# A helical minibinder against a DUF2634 domain

The starting design was an 86-residue minibinder that laid its first two helices across the strands of a DUF2634 domain-containing protein from Ruminiclostridium. All structures and binding effects described here were computed; none were measured.

Target sequence: MEIEDFVLDDHYYETEAEGVLVKIHKDSMNQNTVAYANKILDLYFYKKPEIIEYILNYCVLDFYEGNYNRDEILERLKEADIEIVNDRWGCLSWKKHDLDEHIIQVEFNDEMQLSYVSIES

Starting binder: MISRIVKKIEERLQFYLDQIEENKEGSEWFIDKFLKLYKKSRYLSRRYGFDDRKMRAKLYRLYRFLKKNGFPEEYVRAARRLLEER

Here is the predicted structure of the unmutated complex.
């Protein structure tokens, strides 16, 4: 992704890359955050099984217990959106999953070091 | 169970506050996350009856910091509104 690929929409510069919506907070948009976004996109695909295991173990299995088992959650989760906050912090957001209306988020820093899982309304 | 959840929320609120006070790029995102998480903590306090005074103190500290450092008025008002809603 290049800086000119992003289009400003409200508070975020947005583009789609490899089927993933990538967002950069407008007040942090520069060449460094674009470079970080590219690194995170590669790390997302590389680390995806680990990321999914993390969210299941910390929050999602307990939240959806009684409605979906592990395999059903994995089938329904789909792709995350990538949100870059600055050149070393961001989050993954699952908004369009087939589970319910909630948003599943995992925050990360640095080299996609996962730090906090939440389920949002 | 609830005590662990409350402790994690307190720690995360402190983390967001630290990022905001360090005046890092993207502070608006951290402010939004702080306020949303604070609202969740207040819902849990009302439902389960835990003491939320430490969390309210962090919100007050955020409010003072935003006001002192000239952040957009919308953030100052959002924090003030939450402080006034007991």
């Amino acid at each position: 992704m290049e800086i000119e690929d992003f289009v400003l929409d409200d508070h975020y510069y947005e583009t789609e890359a490899e089927g993933v919506l990538v967002k950069i907070h407008k007040d942090s948009m520069n060449q460094n955050t674009v470079a970080y976004a590219n690194k995170i996109l590669d790390l997302y695909f590389y680390k995806k099984p680990e990321i999914i295991e993390y969210i299941l173990n910390y929050c999602v299995l307990d939240f959806y217990e009684g409605n979906y088992n592990r395999d059903e959650i994995l089938e329904r989760l789909k792709e995350a959106d990538i949100e870059i906050v600055n050149d070393r912090w961001g989050c993954l957001s699952w908004k369009k999953h087939d589970l319910d209306e909630h948003i599943i988020q995992v925050e990360f820093n640095d080299e996609m070091q996962l730090s906090y899982v939440s389920i949002e309304s | 169970m609830i005590s662990r959840i409350v402790k994690k929320i307190e720690e995360r609120l402190q983390f967001y506050l630290d990022q905001i006070e360090e005046n890092k790029e993207g502070s608006e995102w951290f402010i939004d996350k702080f306020l949303k998480l604070y609202k969740k903590s207040r819902y849990l306090s009302r439902r389960y009856g835990f003491d939320d005074r430490k969390m309210r103190a962090k919100l007050y500290r955020l409010y003072r910091f935003l006001k002192k450092n000239g952040f957009p008025e919308e953030y100052v008002r959002a924090a003030r509104r939450l402080l006034e809603e007991r």

From binder helix 1, R12 formed a salt bridge with target E107, Y16 hydrogen-bonded to the same glutamate, and F15 rested on target W89. From helix 2, W29 and F30 covered target V85 and W89, while K33 paired with target E107 and E120.

## 1. E25→A

Binder loop residue E25 lay against target S28 and made a backbone hydrogen bond to target N86. The variant showed better predicted binding and became the current lead. Alanine kept these contacts, so the gain may have come from removing a negative charge near an acidic target.

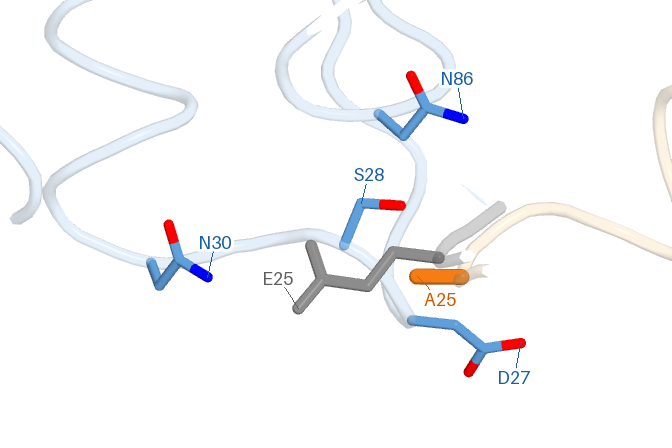
E25→A beside target D27, S28 and N86, with the old side chain gray, the new one orange and target residues blue. Only one of the repeated predictions is pictured each time, with dashes for its possible hydrogen bonds; the text counts only contacts that most of the models share.

## 2. K7→E + F30→A + K40→F

Binder F30 covered target V85 and W89; K7 in helix 1 and K40 in helix 2 had no lasting partners. The model expected binding to fall. A30 lost the hydrophobic patch, F40 reached target F63, I119 and E120, and the binder shifted, releasing its loop from target S28 and N86. Either the lost ring or the shift could have been responsible.

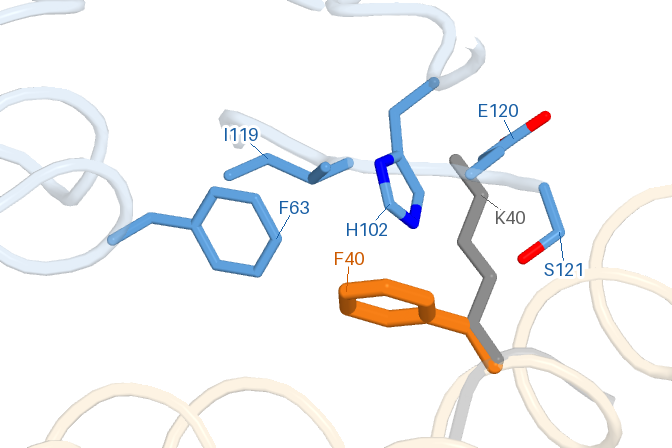
K40→F near target F63, I119 and E120, with the old binder laid onto the new pose.

## 3. F30→P + K36→R + L37→Y

In binder helix 2, F30 sat on target V85 and W89, while K36 and L37 grazed target E120 and Y116, respectively. Predicted binding deteriorated sharply. No reliable placement emerged, plausibly because proline both removed an aromatic contact and disturbed the helix.

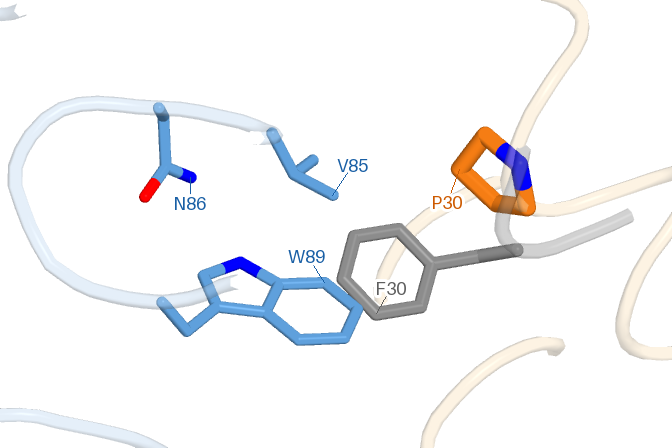
F30→P near target V85, N86 and W89.

## 4. R12→I + F30→W

Binder R12 engaged target E107, S115 and Y116, and F30 met target V85 and W89. The variant showed much poorer modelled binding, and its position was uncertain. Isoleucine could not supply arginine's polar bonds, and tryptophan may have been too bulky, but the effects were not separated.

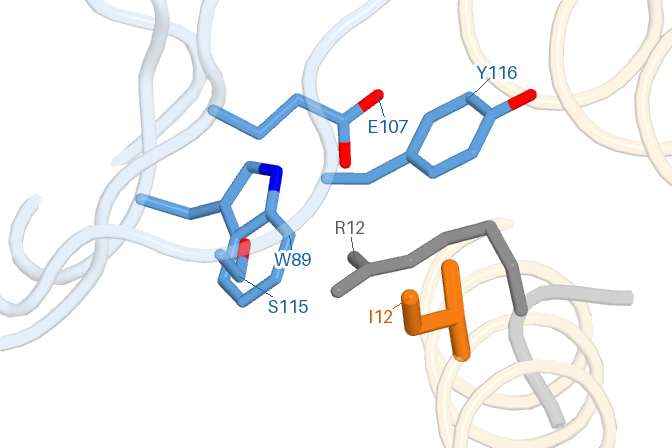
R12→I near target E107, S115 and Y116.

## 5. R12→K + A25→I

Binder R12 bridged to target E107 and hydrogen-bonded to target S115; A25 touched target S28 and N86. The model expected binding to hold, and the current lead stayed. K12 kept the salt bridge and the packing against target Y116, and I25 still met target S28. The hydrogen bonds to target S115 and N86 disappeared, suggesting that they were dispensable here.

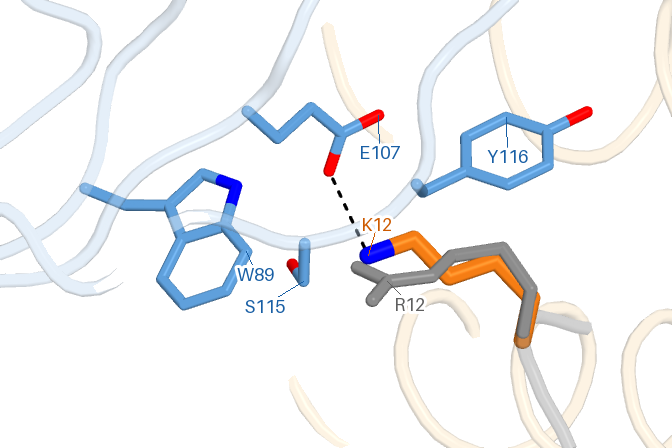
R12→K near target E107, S115 and Y116.

## 6. R12→H + K36→R

Binder R12 contacted target E107, S115 and Y116, whereas K36 only brushed target E120. Computed binding improved, and this variant became the current lead. H12 hydrogen-bonded to target E107 and lay against target Y116, which binder L37 now also engaged. R36 merely skimmed target E120 and S121. Closer packing around the tyrosine may have helped, though neither edit was tested alone.

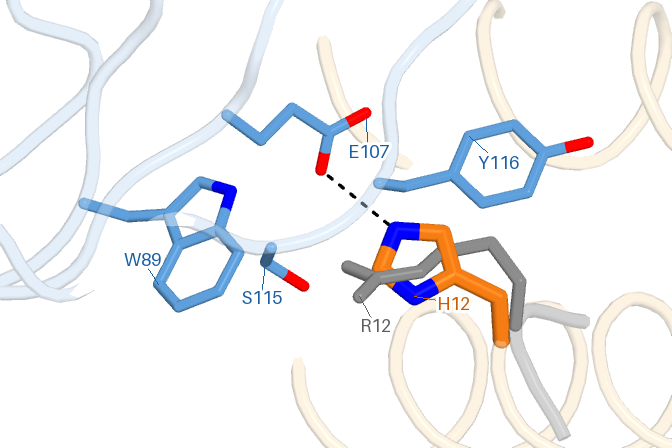
R12→H near target W89, E107 and Y116.

## 7. E22→V + K40→I

Neither binder E22, in helix 1, nor K40 touched the target consistently. The variant showed poorer predicted binding. The new side chains found no partners either, and binder A25 lost its backbone bond to target N86. Leaving hydrophobic groups exposed may have added a cost.

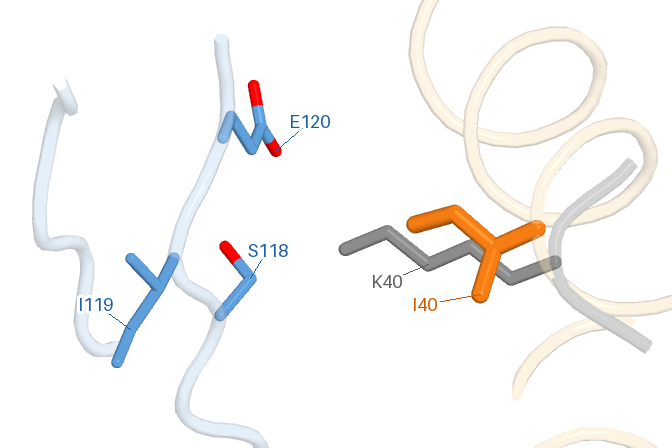
K40→I near target S118, I119 and E120.

## 8. E28→K

Binder E28, in helix 2, sat near the like charge of target D27. For this charge reversal, the model expected binding to fall. Lysine gained no salt bridge, and binder A25 slipped off target S28. The contacts did little to explain why relieving an apparent repulsion hurt.

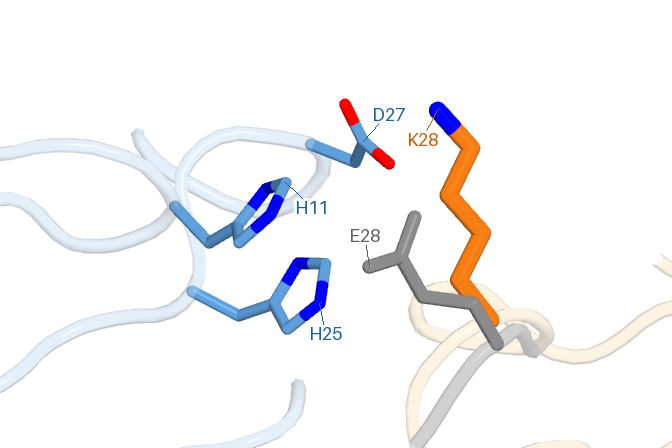
E28→K near target H11, H25 and D27.

## 9. I2→K + A25→L + K40→F

Binder A25 met target S28 and N86; I2, in helix 1, and K40 were unengaged. Modelled binding deteriorated greatly. K2 reached target D62, and F40 settled among target F63, H102, I119 and E120, but L25 made only glancing contacts. The new packing may have come at the loop's expense.

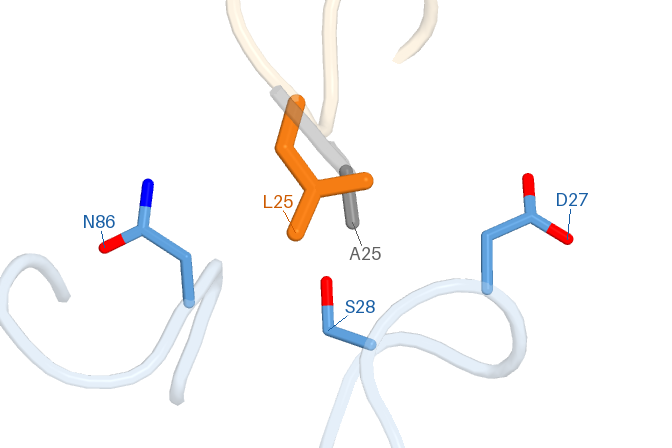
A25→L near target D27, S28 and N86.

## 10. K40→F

Binder K40, which lacked a stable partner, was now edited alone. The variant showed much poorer predicted binding. F40 nestled against target F63, H102, I119 and E120, and the binder moved, bringing helix 1 onto target Y58, D62 and F63 while A25 left target S28 and N86. In this background, accommodating the ring apparently cost more than it returned.

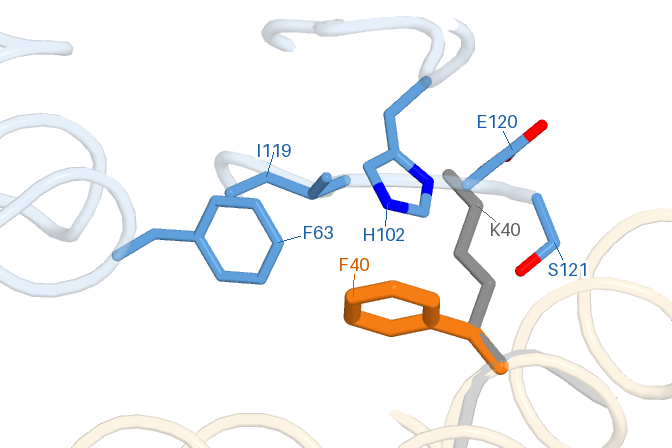
K40→F near target F63, H102 and I119, with the old binder laid onto the new pose.

## 11. R77→E

Binder R77 lay in helix 4, away from the interface. The model expected binding to hold, and the edit was not kept. Glutamate likewise touched nothing on the target, which probably explained the indifference to charge.

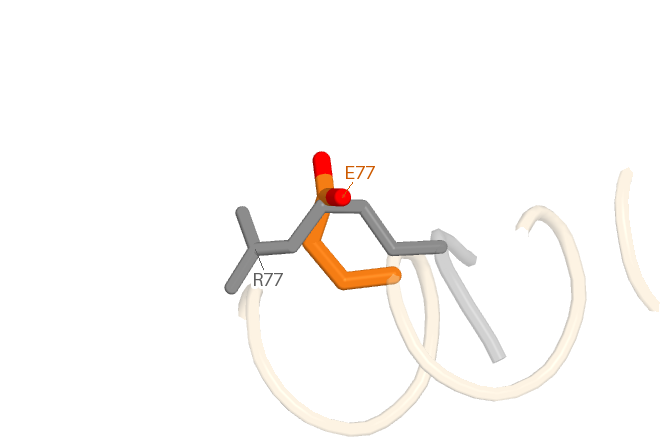
R77→E, with no target residue close enough to draw.

## 12. E28→K + K40→F

Binder E28 neighboured target D27, and K40 had no regular contact. Predicted binding deteriorated steeply. F40 met target F63 and I119, and binder R4 and R36 gained salt bridges, but K28 found no partner and A25 let go of the target. Each edit had been unfavorable alone, and neither appeared to compensate for the other.

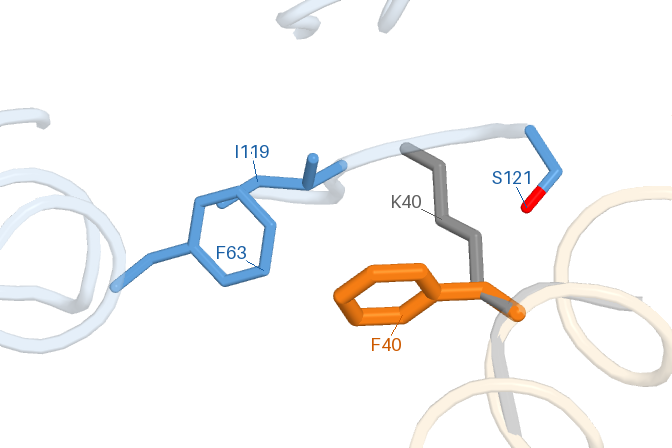
K40→F near target F63, I119 and S121, with the old binder laid onto the new pose.

## 13. E28→V + F30→Y

Binder E28 lay near target D27, and F30 rested on target V85 and W89. The variant showed far poorer computed binding. V28 was unengaged, while Y30 kept the packing and added a hydrogen bond to target N86. These contacts did not account for the loss.

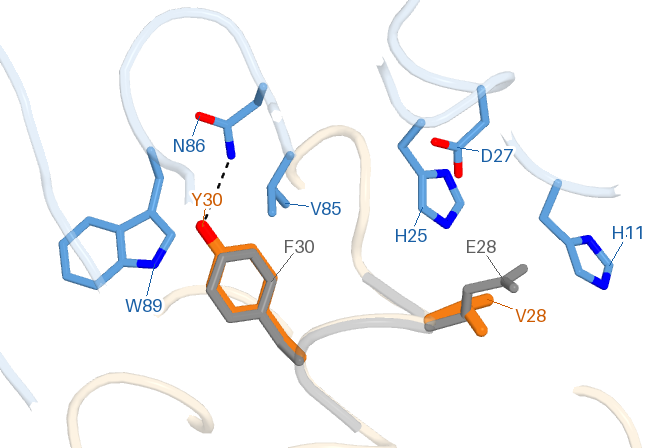
E28→V + F30→Y near target D27, V85, N86 and W89.

## 14. Y16→F

Binder Y16 leaned on target E107 and hydrogen-bonded to it. The model expected binding to fall sharply. F16 preserved the packing without the bond, and binder A25 lost touch with target S28. Since only a hydroxyl was removed, a ring beside this carboxylate seemed to need its polar tip, at least in this pose.

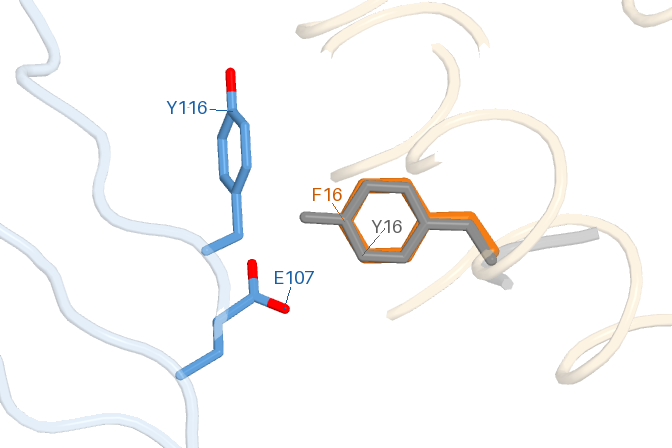
Y16→F near target E107 and Y116.

## 15. M1→S + K40→F + K54→E

Binder M1 at the chain's start, K40, and K54 in helix 3 all lacked persistent contacts. Modelled binding deteriorated severely. S1 made a backbone hydrogen bond to target D62, F40 occupied the site around target F63, and E54 remained free. The binder shifted, and the cost perhaps lay in pulling A25 off the target and F30 off target V85.

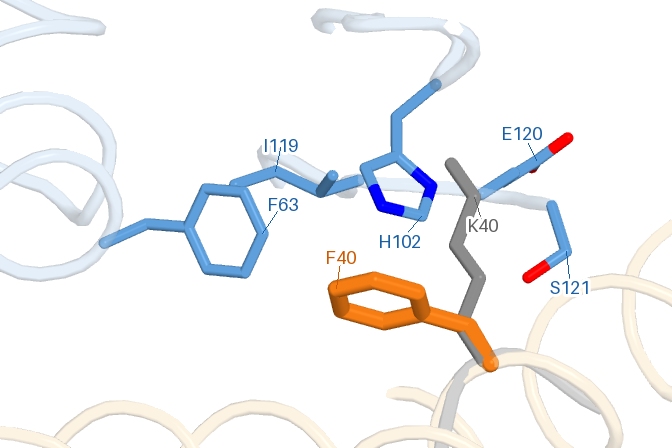
K40→F near target F63, H102 and E120, with the old binder laid onto the new pose.

## 16. Y16→N + D32→P + K40→F

Binder Y16 bonded to target E107, while D32 and K40 in helix 2 had no steady partners. The variant showed better predicted binding and became the current lead.

Neither N16 nor P32 held the target, but F40 packed against target F63, H102, I119 and E120. In the shifted pose, binder I5 met target D62 and F63, and binder F15 moved from target W89 to Y116. Because K40→F alone had been harmful, the smaller residue at 16, the proline, or both probably let the helices settle into an arrangement that suited the ring.

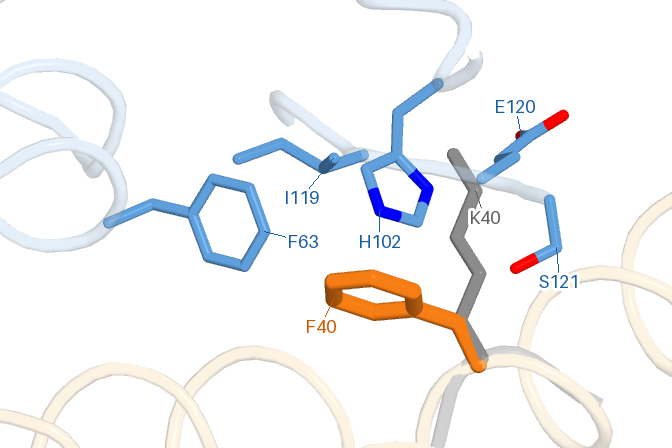
K40→F near target F63, H102, I119 and E120, with the old binder laid onto the new pose.

## 17. E28→V + R36→F + F40→Y

Binder E28 sat near target D27, R36 now formed a salt bridge with target E120, and F40 filled the site beside target F63. The model expected binding to fall steeply and could not place the binder with confidence. Losing the salt bridge or burying a hydroxyl might have contributed, as might replacing E28.

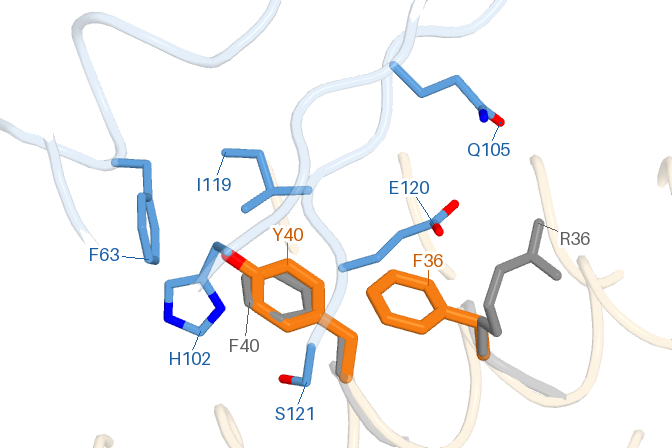
R36→F + F40→Y near target F63, H102 and E120, with the variant laid onto the earlier design's pose.

## 18. M1→S + Q14→K

Binder M1 brushed target D62 and E65, and Q14 in helix 1 had no lasting contact. Computed binding deteriorated greatly. S1 gained a backbone hydrogen bond to target D62 and K14 stayed free, leaving the decline unexplained.

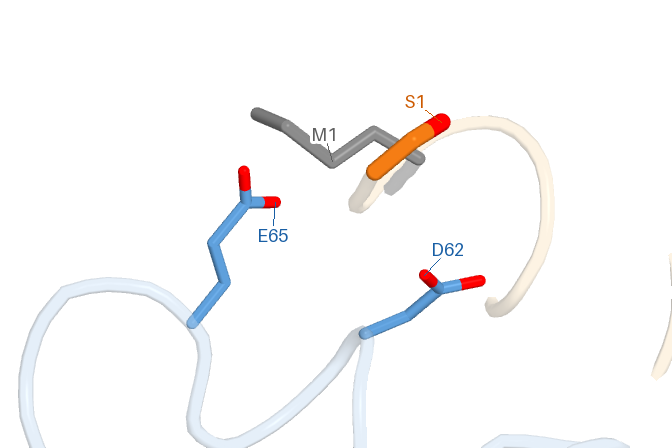
M1→S near target D62 and E65.

## 19. I2→K + I5→F

In binder helix 1, I2 was unengaged and I5 rested on target D62 and F63. The variant showed essentially unchanged predicted binding and was not kept. K2 formed a salt bridge with target D62, F5 contacted target C59, F63 and I119, and binder K8 bonded to the backbone of target Y58. These gains may only have offset the cost of desolvating charges and fitting a larger side chain.

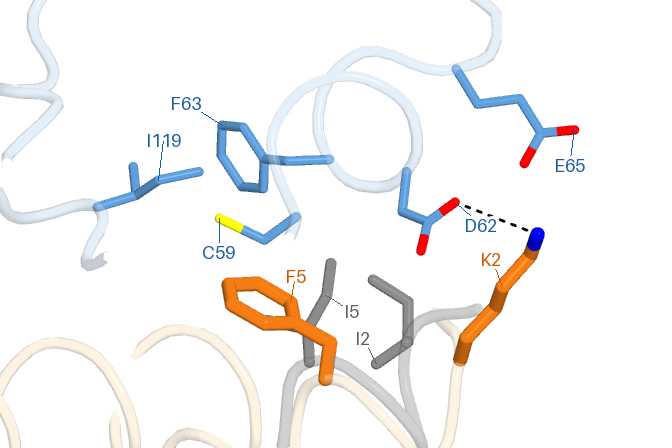
I2→K + I5→F near target C59, D62, F63 and I119.

## The best design and what the predictions favor

The best design was variant 16, carrying R12→H + Y16→N + E25→A + D32→P + K36→R + K40→F. Its interface was modelled with confidence, and its predicted binding was far better than that of the start.

Final binder: MISRIVKKIEEHLQFNLDQIEENKAGSEWFIPKFLRLYKFSRYLSRRYGFDDRKMRAKLYRLYRFLKKNGFPEEYVRAARRLLEER

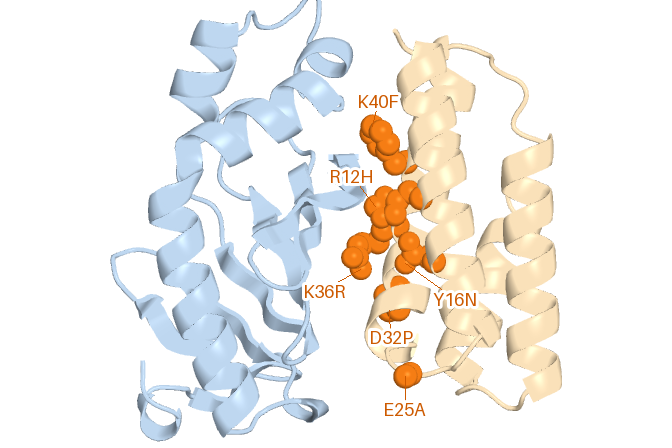
The final complex, with the target pale blue, the binder pale orange and side chains that differ from the start as orange spheres.

The predictions favor aromatic packing on both sides of a polar centre. On one side, binder W29 covers target V85, W89 and C91, with F30 also on that tryptophan. On the other, binder F40 sits among target F63, H102 and I119, supported by binder I5, K8 and Y43 on target F63, Y58 and H102, respectively. Between them, target E107 and E120 suit hydrogen-bond donors and positive charges, supplied by binder H12, K33 and R36, while binder H12 and F15 lie against target Y116. Alanine is preferred to glutamate at binder position 25.

The predictions disfavor phenylalanine at binder position 40 without the accompanying edits at 16 and 32, and phenylalanine at 16 where tyrosine bonds to target E107. Every variant that replaced binder E28 or F30 also fared worse, although most carried other edits, so both are best left in place.